Q: A phenylalanine sits beside a tryptophan in a loop of the target, the flagellar protein FliT from Comamonadaceae. How does a 68-residue minibinder meet it?

Target: MEFLVAAALERYQASWDQLIDSWFDRERFRTVNAELDEIRKLAAALPQLSVDMVEVIMRHAQLLHALVRTAGSRHAAQVIALRDKHLTAINAIRGKCTRLLAASH

Starting binder: MSEETMRAMDAELDAAETDEEIDAVARRFVPGIPPNIAATLRNSVKNARKKGKPPDVADFFETLGEIL

Predicted complex (target, then binder):
Amino acid sequence: MEFLVAAALERYQASWDQLIDSWFDRERFRTVNAELDEIRKLAAALPQLSVDMVEVIMRHAQLLHALVRTAGSRHAAQVIALRDKHLTAINAIRGKCTRLLAASH
Amino acid sequence: MSEETMRAMDAELDAAETDEEIDAVARRFVPGIPPNIAATLRNSVKNARKKGKPPDVADFFETLGEIL
Repeated sequence: MEFLVAAALERYQASWDQLIDSWFDRERFRTVNAELDEIRKLAAALPQLSVDMVEVIMRHAQLLHALVRTAGSRHAAQVIALRDKHLTAINAIRGKCTRLLAASH
Repeated sequence: MSEETMRAMDAELDAAETDEEIDAVARRFVPGIPPNIAATLRNSVKNARKKGKPPDVADFFETLGEIL
């Protein structure tokens, strides 16, 4: 389960980079939403991730709003700050998955 | 905005060649459009062109509503 969450996070992070690189692309927007929903469903089996999942979902929405407000300006201060917070939330889950996998070998 | 109007907007966006032409279409069809929304629409039109796809303003505004 932890491996599946970590793998889904890698796809999600890559898809977000693609969405920002080509703002605004409807297909890329739908991909990041679908991948977030996949992570949410997988992570539901791991209660220790529940708070971190709330953080990822919140930062995902905040980053989308900031990109709309700035017309996709990745150099805008609010976009830079929210990308960092979003990445930090992703890395928190990745770190927990890595530690759980190491403990189960 | 009616389906007829959105199709007319799609046709004009499809024919527009420059950023200025795209923005002019947006301002005419959506008077008072916020500049950030007009720029996002322009980016959407250009991204669709890279994929060989026509503009779809109905889809654009629906998707924008999902975000906001």

A: The binder's third and fourth helices surround that residue, Phe24, and reach neighboring hydrophobic and charged side chains. All structures and binding effects here are computed estimates that only experiments could confirm.

Q: The first round swaps Leu64Ser in the binder's fourth helix, where leucine packs against target Val68. What happens?

A: Predicted affinity decreases sharply, and the binder can no longer be placed with confidence. Small, polar serine probably cannot replace leucine's hydrophobic contact.

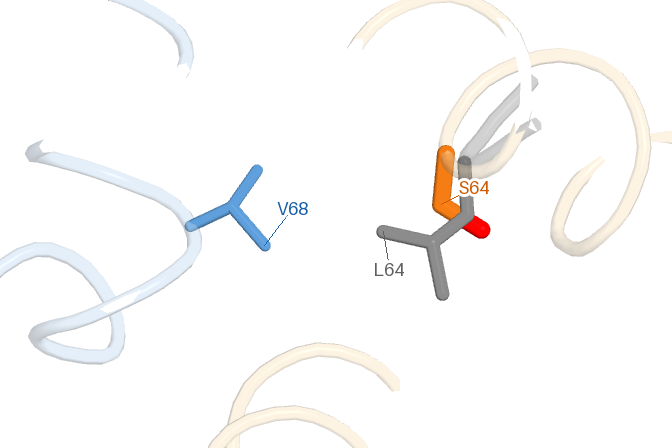
Leu64Ser beside target Val68, with the old side chain gray, the new one orange and target residues blue. Dashes in these pictures mark polar contacts in a single prediction; the text counts only contacts that most of the models share.

Q: What about Leu68Gln, at the binder's tip, where leucine only grazes target His65 and Val68?

A: Predicted affinity is essentially unchanged. Glutamine brushes the same pair, so polarity seems tolerable here.

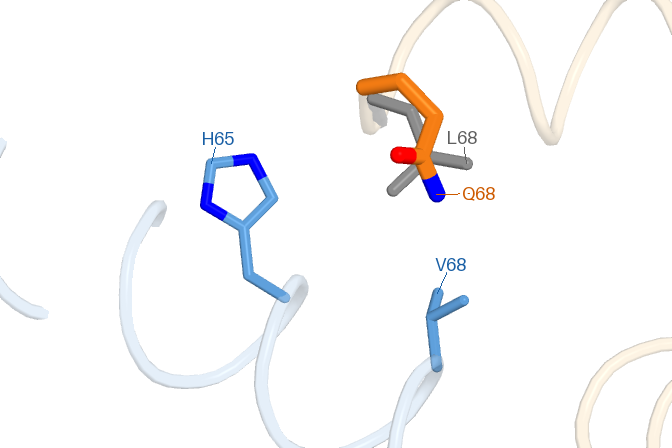
Leu68Gln with target His65 and Val68.

Q: Binder loop residue Lys53 forms a salt bridge with target Glu27. What does Lys53Arg do?

A: Predicted affinity holds steady. Arginine keeps the positive charge and the bridge, and the starting design remains the current lead.

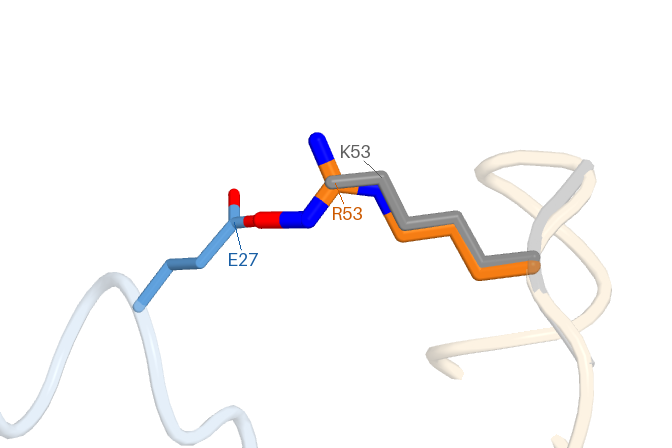
Lys53Arg with target Glu27.

Q: Thr40, in the binder's third helix, rests against target Phe24. And Thr40Val?

A: Predicted affinity decreases. Valine, similar in shape but lacking the hydroxyl, keeps that contact and adds target Ala71, so the contacts don't explain the loss.

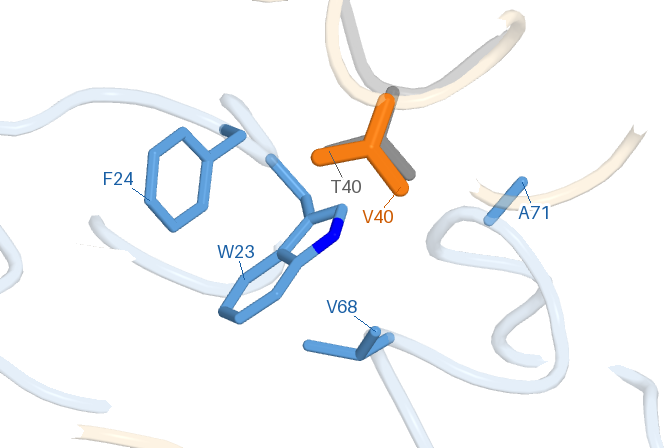
Thr40Val with target Trp23, Phe24, Val68 and Ala71.

Q: Ile67, in the binder's fourth helix, packs against target Phe24, Phe29, Leu64, His65 and Val68, and its backbone hydrogen-bonds to His65. How does Ile67Asn fare?

A: It decreases predicted affinity. Asparagine retains only Phe29 and hydrogen-bonds to target Asn33, while binder Leu68 settles against His65. These gains apparently cannot repay the loss of broad hydrophobic packing.

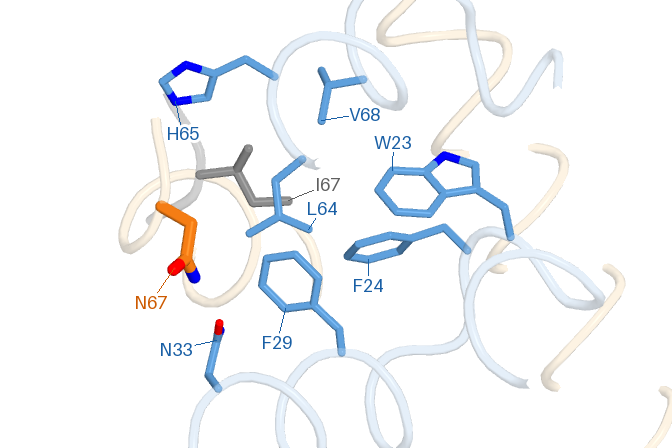
Ile67Asn with target Phe24, Phe29, Asn33, Leu64, His65 and Val68.

Q: Leu64Tyr puts an aromatic ring where the binder's leucine meets target Val68. What follows?

A: Predicted affinity decreases, and the binding arrangement becomes uncertain. The rigid ring may fit poorly in leucine's space.

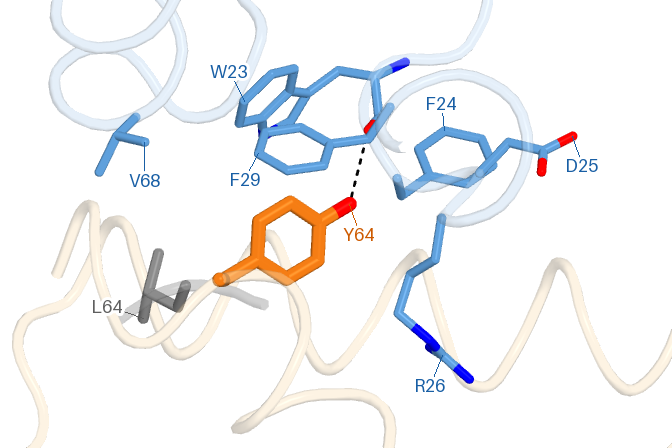
Leu64Tyr with target residues including Phe24, Phe29 and Val68.

Q: What about Lys53Asn, replacing the binder lysine that pairs with target Glu27?

A: Predicted affinity increases, making this the current lead. Asparagine has no steady target contact at this stage, so the interface offers no clear reason. It may suit the binder's loop better than lysine or arginine.

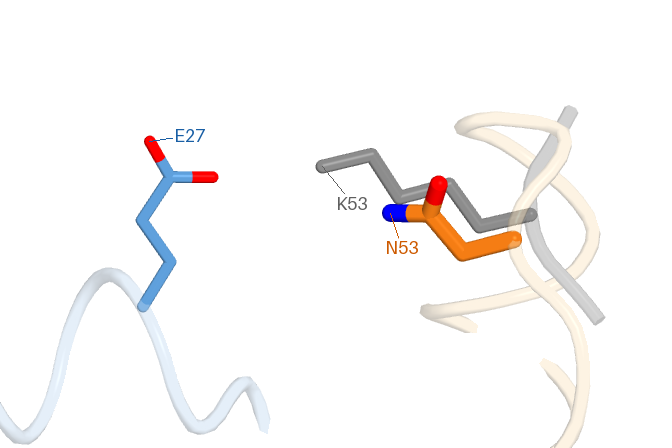
Lys53Asn with target Glu27.

Q: In the current lead's fourth helix, Thr63 packs against target Phe24, Arg26 and Phe29 and hydrogen-bonds to Arg30. What comes of Thr63Ile?

A: Predicted affinity increases, and the swap is kept. Isoleucine retains the packing partners without the hydrogen bond; its larger side chain may fill the space better. Elsewhere, binder Ile67 loses target Phe24, and binder Lys51 approaches the like-charged target Arg28.

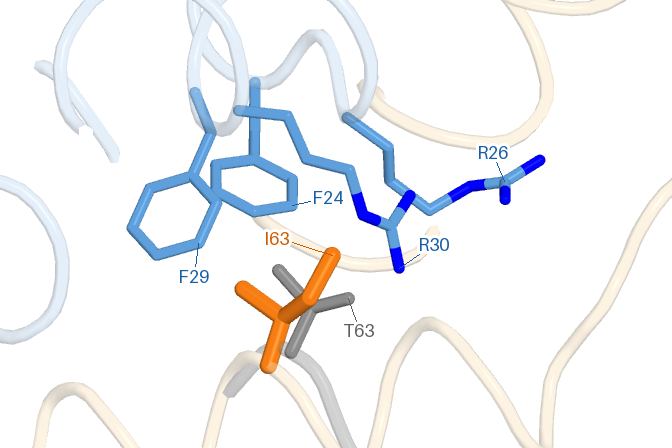
Thr63Ile with target Phe24, Arg26, Phe29 and Arg30.

Q: How does Leu64Ala affect the binder, given leucine's contact with target Val68?

A: The result is a decrease in predicted affinity. Alanine makes no lasting target contact and is probably too short, despite suiting helices well.

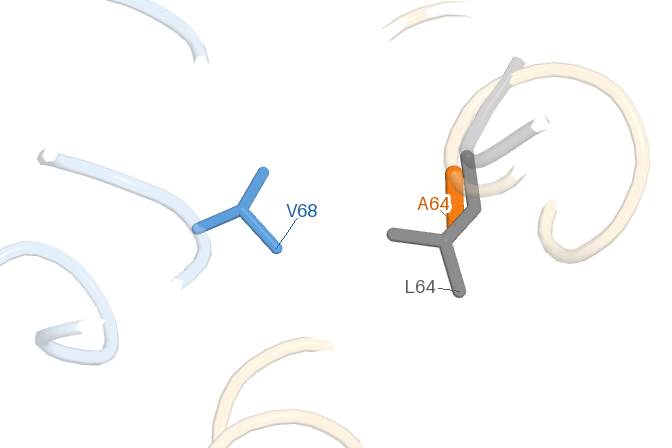
Leu64Ala with target Val68.

Q: Binder Leu68 now packs against target His65 and Val68. What does Leu68Val do?

A: Predicted affinity decreases. The new valine only skims His65 and loses the other contact. Reach may matter, since the longer glutamine was tolerated, though in an earlier design.

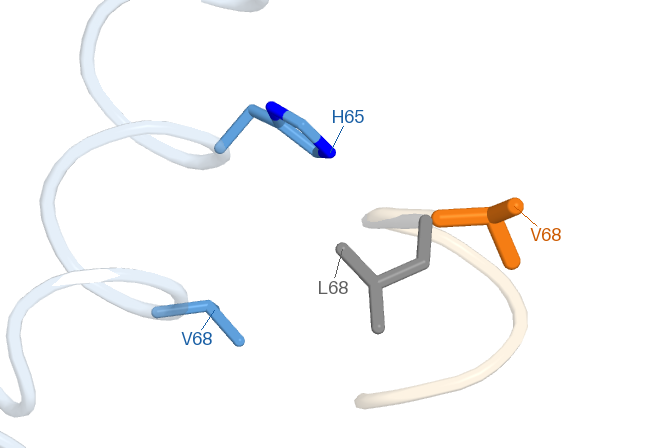
Leu68Val with target His65 and Val68.

Q: And Leu64Gln, replacing the binder leucine that lies against target Val68?

A: This decreases predicted affinity too. Glutamine makes only glancing contact with target Phe24 and Val68. Together with serine, tyrosine and alanine, it suggests that the position needs both leucine's size and its hydrophobicity.

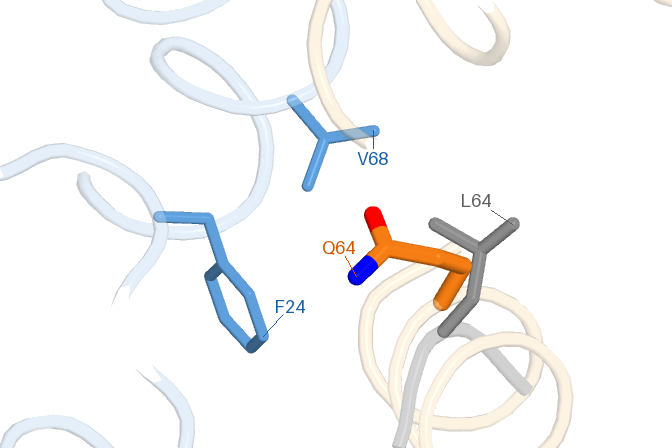
Leu64Gln with target Phe24 and Val68.

Q: Asp59, in the binder's fourth helix, packs against target Arg26 and forms salt bridges with it and Arg30. What happens with Asp59Tyr?

A: Predicted affinity decreases. Tyrosine lies against both arginines and hydrogen-bonds to Arg30, but a neutral ring is probably a poor substitute for negative charge there.

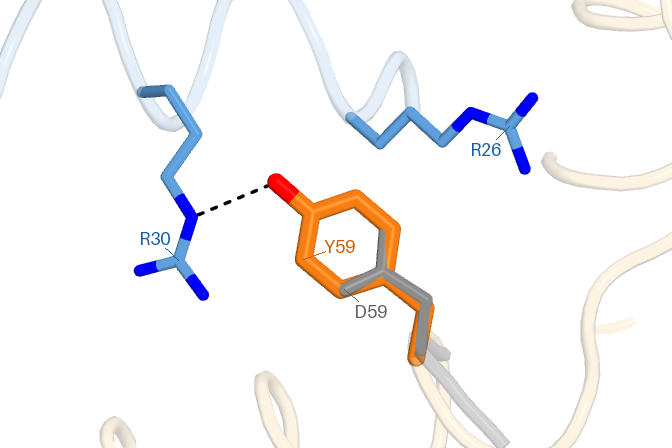
Asp59Tyr with target Arg26 and Arg30.

Q: Ala48, in the binder's third helix, hardly reaches target Arg26. What about Ala48Asp?

A: This round increases predicted affinity and becomes the current lead. Aspartate forms a salt bridge with Arg26, and binder Lys51 no longer sits near target Arg28. Better charge matching is the likely reason.

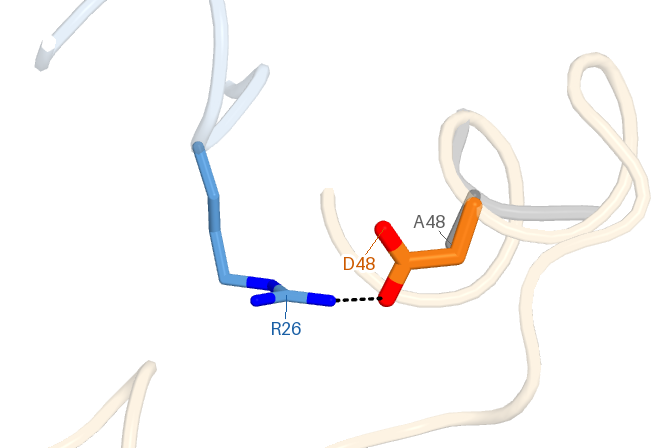
Ala48Asp with target Arg26.

Q: Phe60, in the binder's fourth helix, packs against target Phe24. How does Phe60Leu compare?

A: Predicted affinity stays about level, so phenylalanine remains. Leucine contacts target Phe24 and Arg26, while binder Asn47 gains a hydrogen bond to target Ser22. An aromatic ring seems unnecessary here.

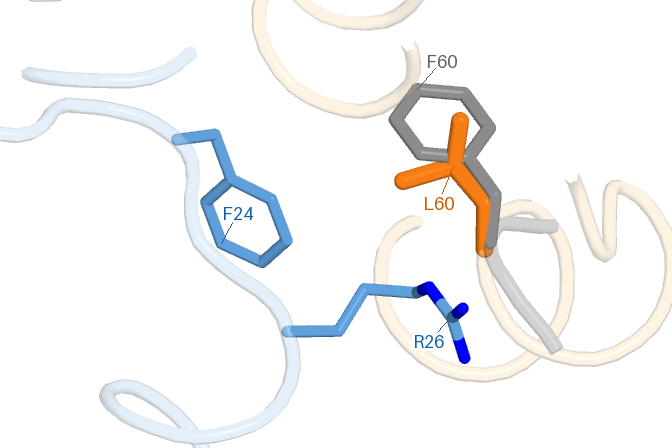
Phe60Leu with target Phe24 and Arg26.

Q: Binder Ile63 now packs against target Phe24, Arg26, Phe29 and Arg30. What does Ile63Gln bring?

A: An increase in predicted affinity, so glutamine joins the current lead. It loses Arg30 but keeps the other packing and hydrogen-bonds to Arg26's backbone, while binder Ile67 regains Phe24. Like isoleucine, it is larger than threonine, and its amide probably adds a useful anchor.

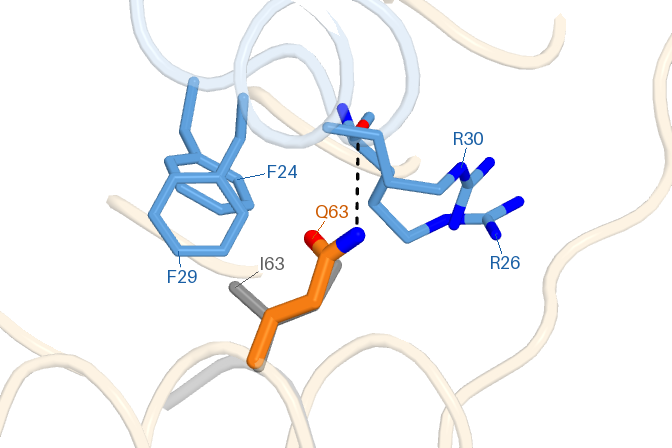
Ile63Gln with target Phe24, Arg26, Phe29 and Arg30.

Q: Binder loop residue Asp56 just brushes target Arg26. And Asp56Gln?

A: There is little change in predicted affinity, and aspartate stays. Glutamine packs against Arg26 while binder Ile67 loses target Phe24, effects that may cancel.

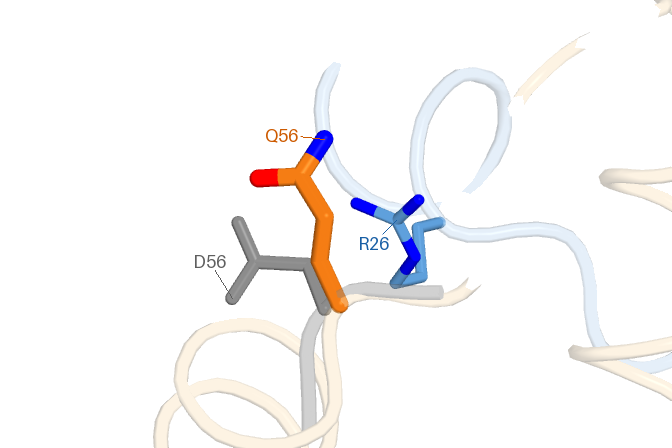
Asp56Gln with target Arg26.

Q: Which design comes out best overall?

A: The one carrying Ala48Asp, Lys53Asn and Thr63Gln, the last reached through isoleucine. Its predicted affinity increases greatly over the start, and its interface is modelled confidently. In this model, binder Asn53 hydrogen-bonds to target Glu27, and binder Lys51 is again near target Arg28.

Final binder: MSEETMRAMDAELDAAETDEEIDAVARRFVPGIPPNIAATLRNSVKNDRKKGNPPDVADFFEQLGEIL

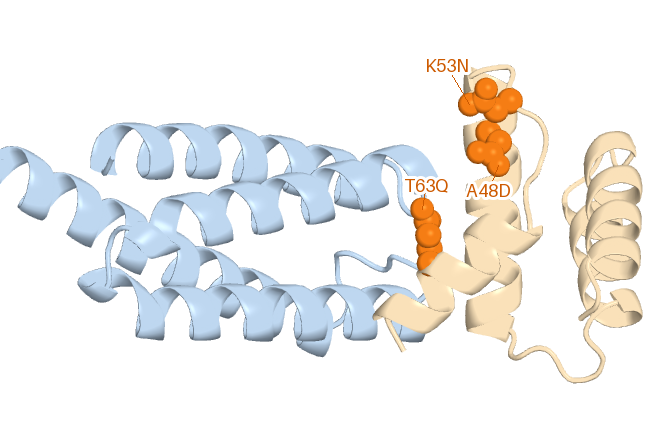
The final complex, with the target pale blue, the binder pale orange and side chains that differ from the start as orange spheres.

Q: What does this target want from a binder?

A: The predictions favor hydrophobic packing on target Phe24, Phe29 and Val68, supplied by binder Leu64, Ile67 and phenylalanine or leucine at 60. They also favor aspartates at binder positions 48 and 59, facing the target's arginines, and glutamine at 63, which both packs and bonds to the backbone. Threonine is preferred to valine at 40, and asparagine to a long, positive side chain at 53.

Binder Asn36, Asn43 and Asn47 hydrogen-bond to the target's backbone, and binder Lys51 pairs with target Asp25 and Glu27, though no round tests these positions.

In the binder, the predictions argue against small, polar or aromatic replacements at 64, asparagine at 67, a shorter side chain at 68, and trading the charge at 59 for a neutral ring.